The binder covers a stretch of a CoA-binding protein from an Elusimicrobiota bacterium where loops meet helices. The loops present arginines, prolines and exposed backbone, while the neighbouring helices offer a hydrophobic patch bordered by glutamates.

The target sequence is: MSESCRLSGSGAPEDAVARVLALKTFAVVGCSPKPERPAHYVAAYLKENGYRIVPVNPGQKEILGETCYPNVEAIPFPVDVVVVFRRPEEALEPILAAIAKKAKAVWLQDGITHPVGEEMARQAGLIVVSDDCLMRRHSRAAKPR

The starting design is a 63-residue minibinder. Its N-terminal loop, rich in aspartate and tyrosine, lies across the target's loops, and its two helices rest against the helical patch.

The starting sequence is: DYDDYDDYDDDYEDPAARRAYYYAMSQLTAEVYAQFVAEYGADSPQTKEVYRTMMRNLRRMRR

Backbone model:
Amino acid sequence: MSESCRLSGSGAPEDAVARVLALKTFAVVGCSPKPERPAHYVAAYLKENGYRIVPVNPGQKEILGETCYPNVEAIPFPVDVVVVFRRPEEALEPILAAIAKKAKAVWLQDGITHPVGEEMARQAGLIVVSDDCLMRRHSRAAKPR
Amino acid sequence: DYDDYDDYDDDYEDPAARRAYYYAMSQLTAEVYAQFVAEYGADSPQTKEVYRTMMRNLRRMRR
């Protein structure tokens, strides 16, 4: 009777998603210059919907009309959310950067999980969402209830 | 499929910028590795994961 079972798995609760979508400045790690890629059109969607987008890609100087930084650490102002468009084995570094930058949240896009990094971020107090899409969640939340 | 989830190699205009990025990432993960050894021990799953990430960055720096 006294035993509690902690559910395993991501648990992307509606409350955590709503908290992330209420923030303003989104660093997009792995942002792509190619319009057909999710790492581009999700960022474009967020920018069109009033969010401040900060592209992060060491191979680019500008994406979506915004200055592109080589890494999160190089951004010279605070960021609220670090969005990760990097394959899972490369997701640890942007998560560590989000912790060091004192971001409020880290969001791993569709198909991306990193259990070690996700737990580190939770332990550091960040909101963590994984294997989910900001554009899909925002478009659903924009419909009035 | 998300082809954008590959490494950054297709986006680099300058090989020196690629090397500098992976050097910086290797330093970041080396610092975390040292902290994890002290906190969790060298054999813990989380410390092993950080070690693998550090080594991957070092390999990529040399390419």

Every structure and binding outcome described here comes from computational prediction, with nothing measured in the lab. Each step makes one or more swaps in the parent sequence, meaning the best design so far.

## Step 1: D11E + V32Y + F36R

With D11E + V32Y + F36R, predicted binding is greatly improved. In the binder's first helix, Val32 touches only target Leu96. Tyr32 keeps that contact, reaches Ala100 and hydrogen-bonds to Glu73, a natural fit for a hydrophobic patch with an acidic rim. Binder Arg36 lies against target Met120 as the phenylalanine did, and loop residue 11 moves its hydrogen bond from target Asn57 to Gln60.

The pose also shifts, and this step alone cannot divide the credit. All three swaps enter the parent sequence.

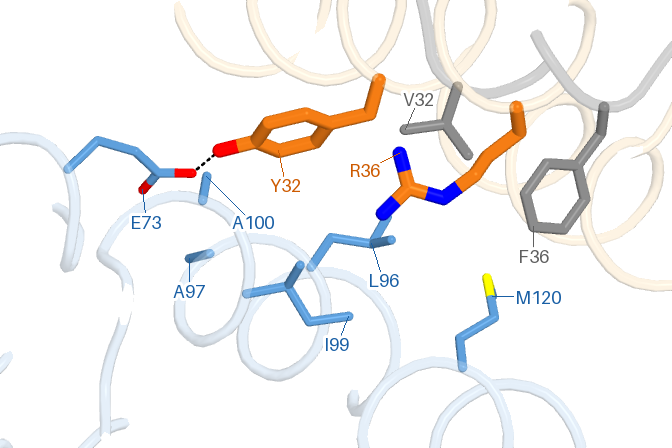
V32Y and F36R near target Glu73, Leu96, Ala100 and Met120, with old side chains in gray, new ones in orange and target residues in blue. Only one of the repeated predictions is pictured each time, with dashes for its possible hydrogen bonds; the discussion ignores those that don't recur across predictions.

## Step 2: Y12M

Y12M is expected to help, and it is carried forward. In the binder's loop, Tyr12 rests on target Pro58 and hydrogen-bonds to its backbone. Methionine keeps only the nonpolar contact, and binder Arg56 loses a salt bridge to target Glu90. A flexible side chain may fit the proline more comfortably, but the contacts do not explain the gain.

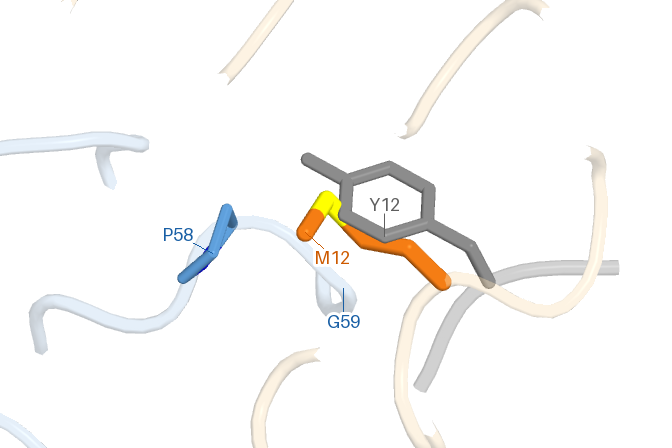
Y12M beside target Pro58 and Gly59.

## Step 3: D3E + T29Y + Y32L

D3E + T29Y + Y32L sharply reduces predicted binding. In the parent sequence, Asp3 pairs with target Arg87, Thr29 touches target Glu93, and Tyr32 bonds to target Glu73. The variant cannot be placed reliably on the target, so its contacts are unknown. Leucine has no hydroxyl to offer Glu73, though any of the swaps could be responsible.

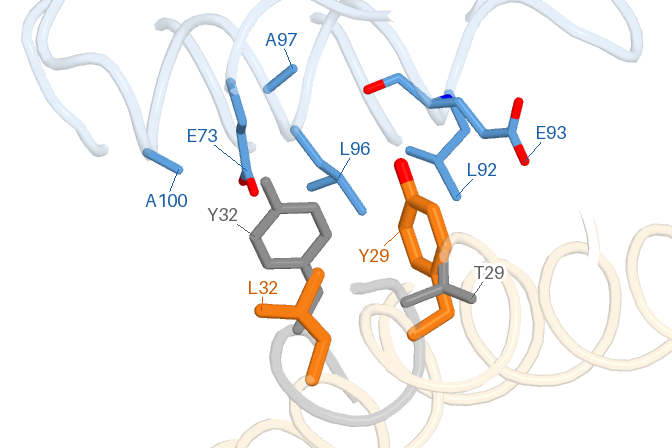
Y32L and T29Y with target Glu73, Glu93 and Leu96.

## Step 4: L28D

L28D is expected to hurt. Leu28, in the binder's first helix, leans on target Glu73, whereas aspartate finds no lasting partner and the binder adopts a different pose. Repulsion between the new carboxylate and that glutamate is a likely cause.

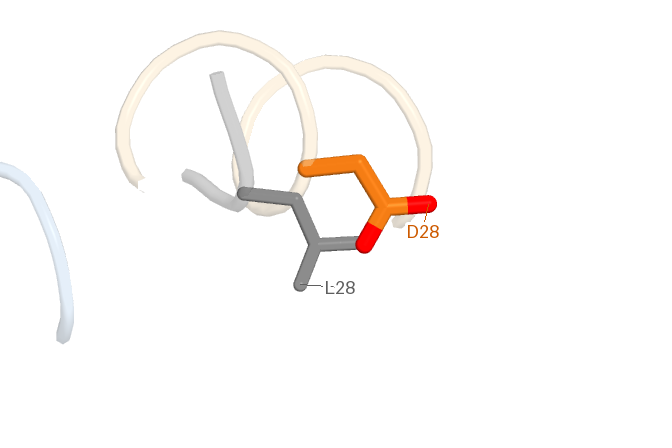
L28D, with the old binder laid onto the new pose and no target residue near enough to draw.

## Step 5: D3W

Predicted binding is reduced by D3W. The binder's Asp3 makes a salt bridge to target Arg87 and a backbone hydrogen bond to target Arg37, and tryptophan holds neither. As the pose shifts, even the distant bond from binder Tyr32 to target Glu73 disappears, suggesting that the loop helps position the helices.

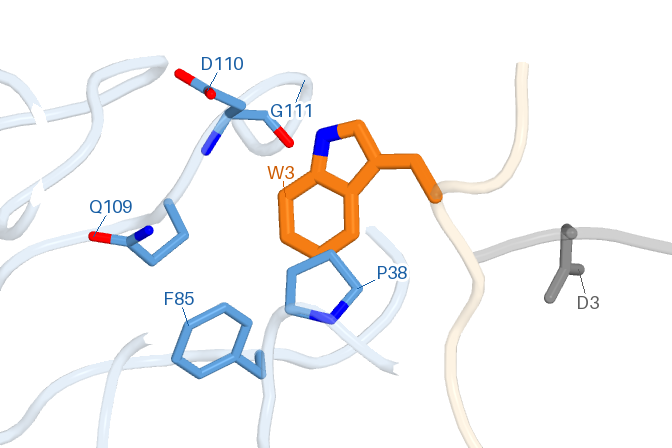
D3W near target Pro38, Phe85 and Asp110, with the old binder laid onto the new pose.

## Step 6: E49G

E49G causes a large drop in predicted binding. Glu49, in the binder's second helix, lies against target His114 and Val116, while glycine only grazes Leu92. The pose shifts and several loop contacts go. Glycine both removes the side chain and tends to loosen helices, and either could matter here.

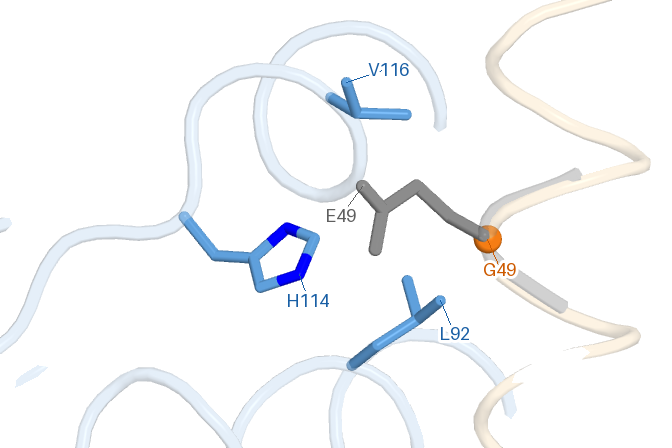
E49G with target Leu92, His114 and Val116.

## Step 7: Y2N + Y32H + E49I

Y2N + Y32H + E49I leaves predicted binding about unchanged, so the parent sequence stays. Binder His32 no longer reaches target Ala100 but preserves the Glu73 hydrogen bond and the Leu96 contact, so a polar ring may do much of tyrosine's job. Binder Ile49 settles on target Leu92, and Asn2 hardly engages. New salt bridges from binder Arg56 to target Glu90 and Glu93 could be offsetting losses.

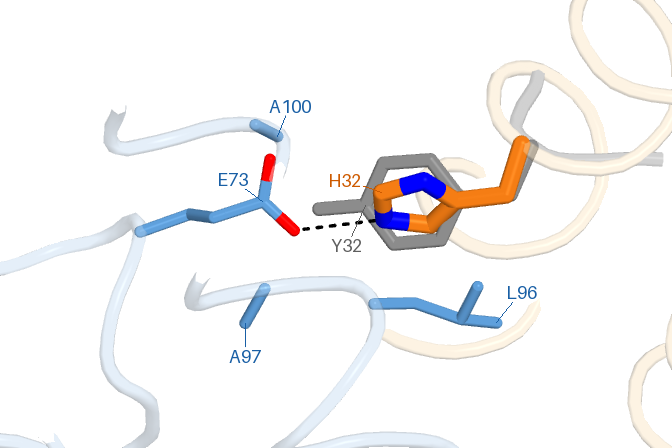
Y32H among target Glu73, Leu96, Ala97 and Ala100.

## Step 8: Y8W + M25K + T53K

Together, Y8W + M25K + T53K are expected to hurt badly. Trp8 occupies the same site as the binder's Tyr8 but loses the hydrogen bond to the backbone of target Gly30. On the binder's helices, both lysines form salt bridges with target Glu90, although Lys25 also comes close to the positive charge of target Arg86. Added salt bridges do not rescue this combination.

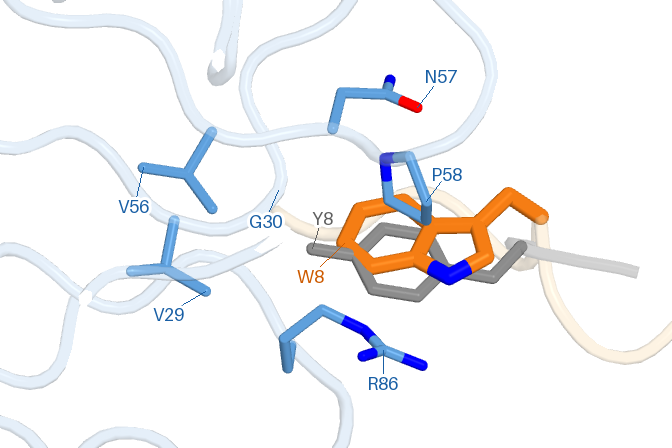
Y8W with target Gly30, Asn57, Pro58 and Arg86.

## Step 9: M25Y

Predicted binding is strongly reduced by M25Y. Met25, in the binder's first helix, touches target Asn71, and tyrosine adds Glu93. However, the pose shifts, and the binder's loop loses hydrogen bonds to target Arg37, Arg87 and Asp110. The ring seems to gain local contact at the loop's expense.

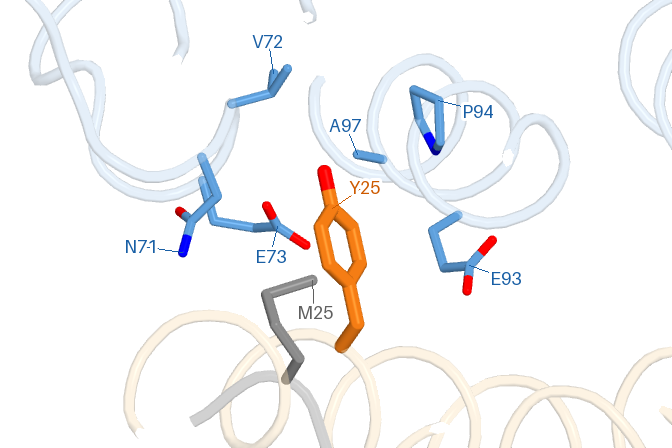
M25Y near target Asn71, Glu73 and Glu93.

## Step 10: Y32M

Y32M is expected to hurt severely. Where the binder's Tyr32 spans target Glu73, Leu96 and Ala100, methionine makes no consistent contact, and the binder sits in a different pose. Hydrophobicity alone appears insufficient at this position.

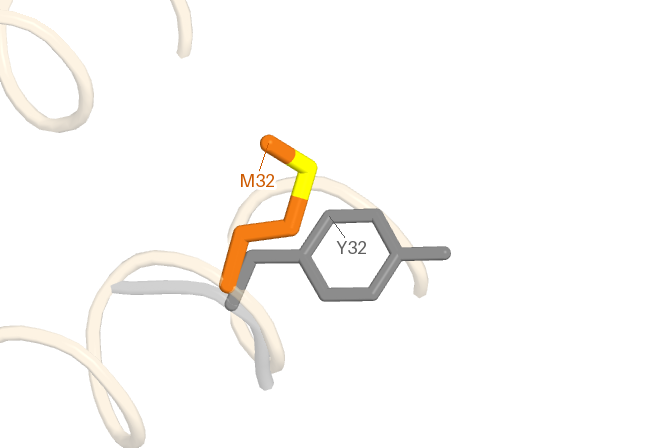
Y32M, with the old binder laid onto the new pose and no target residue within drawing distance.

## Step 11: E11H

After E11H, predicted binding is essentially unchanged. Histidine keeps the binder loop's hydrogen bond to target Gln60 and adds contact with Pro33, Asn57 and Gly59, while binder Asp6 loses its salt bridge to target Lys34. The wider footprint brings no net gain, and the swap is not kept.

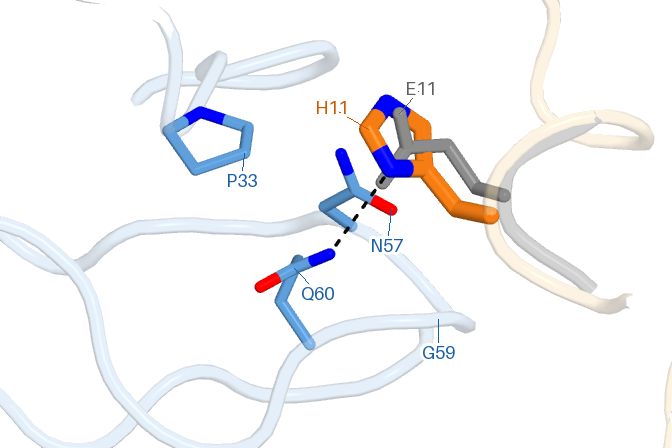
E11H with target Pro33, Asn57, Gly59 and Gln60.

## Step 12: Y5K + Y8R + Y40L

Y5K + Y8R + Y40L greatly reduces predicted binding. Binder Lys5 gives up tyrosine's contact with target Phe85 and its bond to the Asp110 backbone. Binder Arg8 leaves the Gly30 site and ends up near target Arg37, and Leu40, in the first helix, lets go of target Met120. Positive charges probably suit these arginine-bearing loops poorly, though the swaps cannot be judged separately.

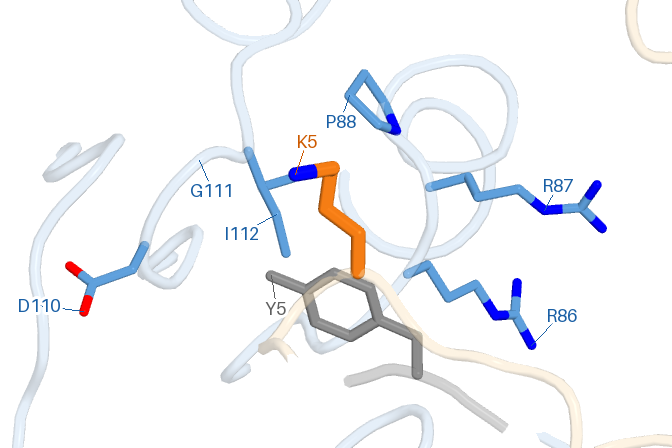
Y5K near target Arg87, Pro88, Asp110 and Ile112, with the old binder laid onto the new pose.

## Step 13: E11D + L28M + E49M

The combination E11D + L28M + E49M is expected to hurt. The binder's shorter Asp11 loses the bond to target Gln60. Binder Met28 adds target Asn71 to its Glu73 contact, and binder Met49 trades target His114 for Leu92. Contacts from binder Asp4 and Tyr40 also vanish, leaving no single clear cause.

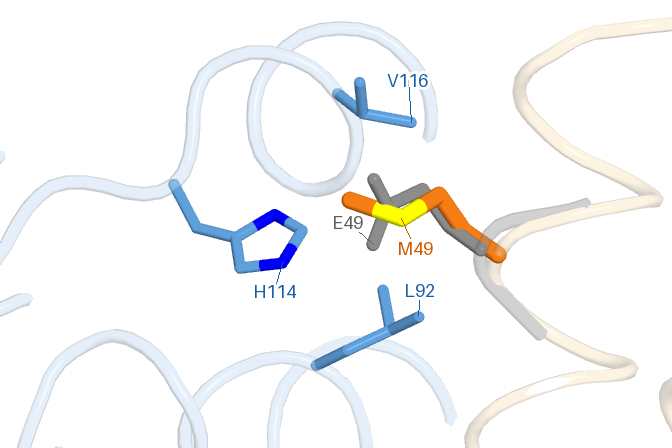
E49M beside target Leu92, His114 and Val116.

## Step 14: Y32Q

With Y32Q, predicted binding falls steeply. Glutamine still touches target Leu96, but misses Ala100 and the hydrogen bond to Glu73. Its amide can donate such a bond in principle, which suggests that a rigid ring matters for holding the donor in place.

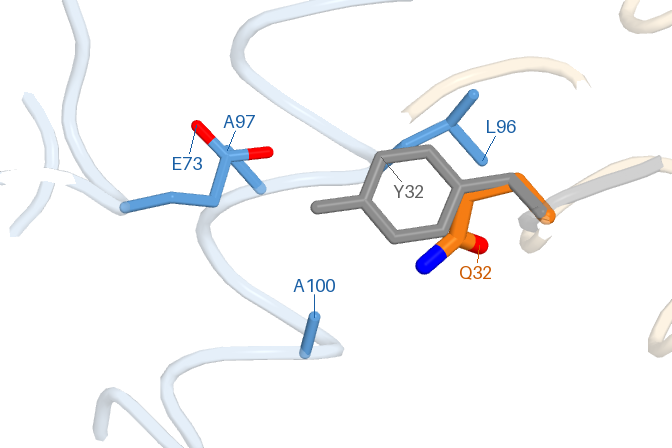
Y32Q with target Glu73, Leu96 and Ala100.

## Step 15: Y8F

Y8F is expected to hurt a great deal. Phenylalanine retains the ring's contacts with target Gly30, Asn57, Pro58 and Arg86, but cannot hydrogen-bond to the Gly30 backbone. The pose shifts, and binder Asp6 loses its links to target Ser32 and Lys34. Since only a hydroxyl is removed, that group probably holds the loop in register.

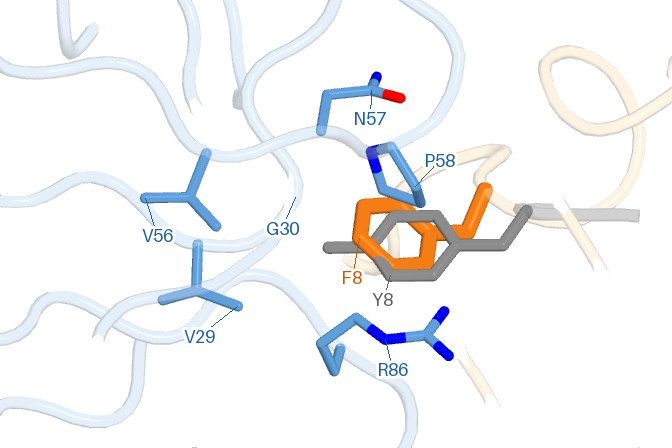
Y8F among target Gly30, Asn57, Pro58 and Arg86.

## Step 16: M12I + L28V + R36Y

Predicted binding is reduced with M12I + L28V + R36Y. The binder's Ile12 and Val28 keep their target partners, Pro58 and Glu73, and Tyr36 touches target Leu96 as well as Met120. These local contacts do not explain the decline. It may come from a shift in pose that pulls the binder's loop off target Arg37 and Pro38.

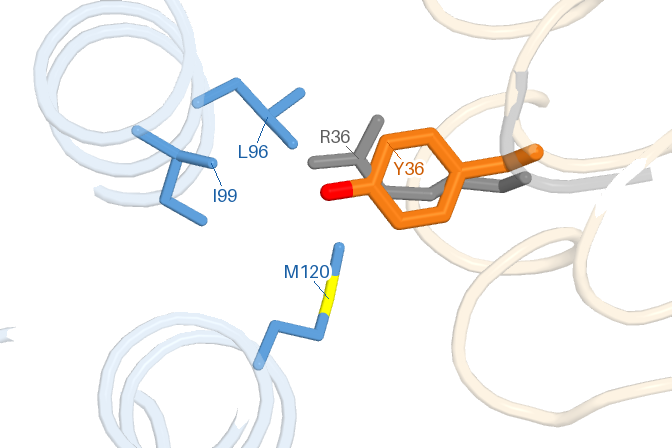
R36Y with target Leu96, Ile99 and Met120.

## Step 17: D3Y + D6G + E49A

D3Y + D6G + E49A makes little difference to predicted binding and is not adopted. The salt bridges of both binder aspartates go, but Tyr3 finds target Asp110 and Gly111, and the Gly6 backbone bonds to target Arg87, perhaps in compensation. Binder Ala49 only brushes target Leu92 and Val116. Because alanine favors helices, this hints that glycine's trouble at 49 lies in its flexibility.

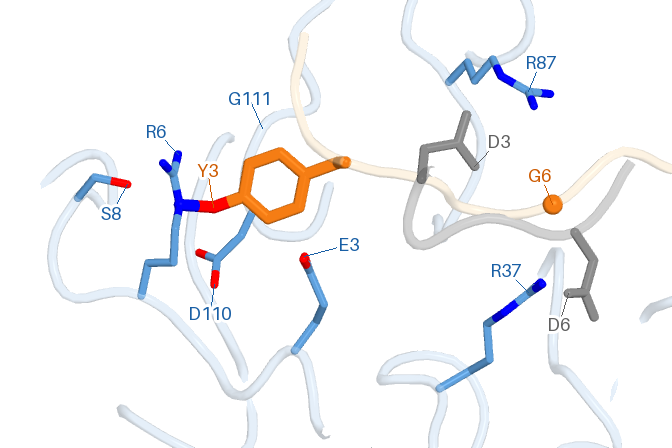
D6G and D3Y near target Arg37, Arg87, Asp110 and Gly111.

## Step 18: E11Q

E11Q is expected to neither help nor hurt, and the parent sequence stands. Glutamine hydrogen-bonds to target Gln60 just as glutamate does, so reaching that partner seems more important than carrying a charge.

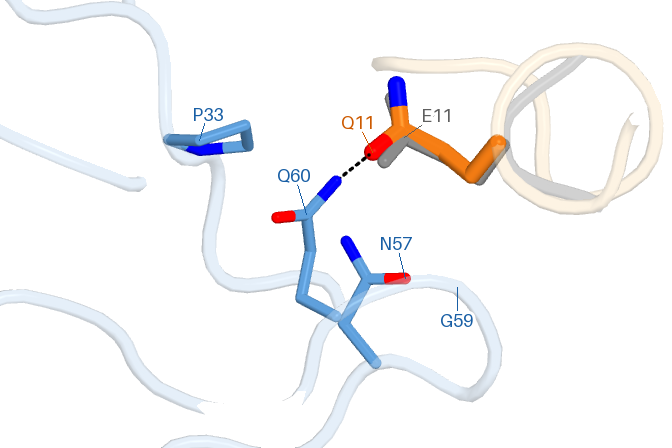
E11Q beside target Asn57, Gly59 and Gln60.

## Step 19: D4N + Y5R + D6E

D4N + Y5R + D6E leaves predicted binding much reduced. The binder's loop rearranges: Asn4 takes over Tyr5's contacts with target Phe85 and Asp110, Arg5 lies along target Arg86 and Arg87, and Glu6 keeps a salt bridge to target Arg37 but loses Lys34. Farther along, binder Glu11 and Leu28 lose their partners. The new contacts are plentiful, but setting arginine among arginines may cost more than they return.

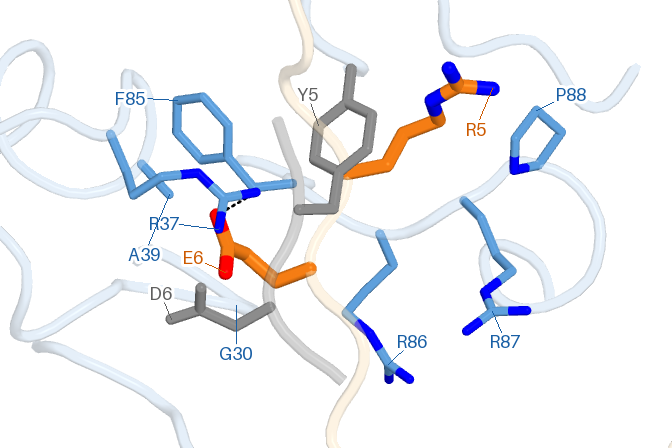
Y5R and D6E with target Arg37, Phe85, Arg86 and Arg87.

## What this target wants

The best design overall carries D11E + Y12M + V32Y + F36R, from steps 1 and 2, and its predicted binding is greatly improved over the start, with a confidently modelled interface.

Its sequence is: DYDDYDDYDDEMEDPAARRAYYYAMSQLTAEYYAQRVAEYGADSPQTKEVYRTMMRNLRRMRR

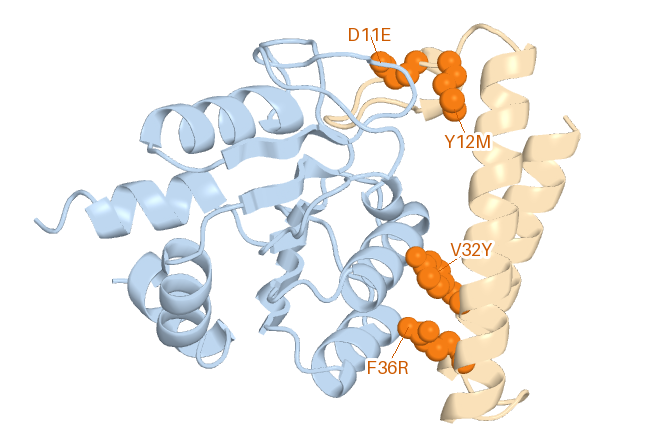
The whole final complex, with the target in pale blue, the binder in pale orange and side chains that differ from the start as orange spheres.

The predictions favor a binder anchored by rings that also donate hydrogen bonds. Binder Tyr8 sits among the target's loops with its hydroxyl on the Gly30 backbone, and even phenylalanine is a poor substitute. Binder Tyr32 covers target Leu96 and Ala100 while bonding to Glu73. Histidine is tolerated there alongside other swaps, whereas methionine and glutamine each fare badly.

In the binder's loop, they favor methionine at 12 against target Pro58, and a polar side chain at 11 that reaches target Gln60, whether glutamate, glutamine or histidine. Tyr5 appears worth keeping, although it is only replaced in combinations. Aspartates at 3 and 6 complement the target's basic residues, but other contacts can apparently stand in for them. On the binder's helices, Met25 and Leu28 remain the preferred choices, and position 49 seems to need a helix-compatible residue more than a charge.

The predictions argue against aspartate at 28, tyrosine at 25, tryptophan at 3, glycine at 49 and, less certainly, positive charges at 5 and 8. They favor designs that keep the loop and the helices seated together, since extra contact in one region often comes with losses in the other.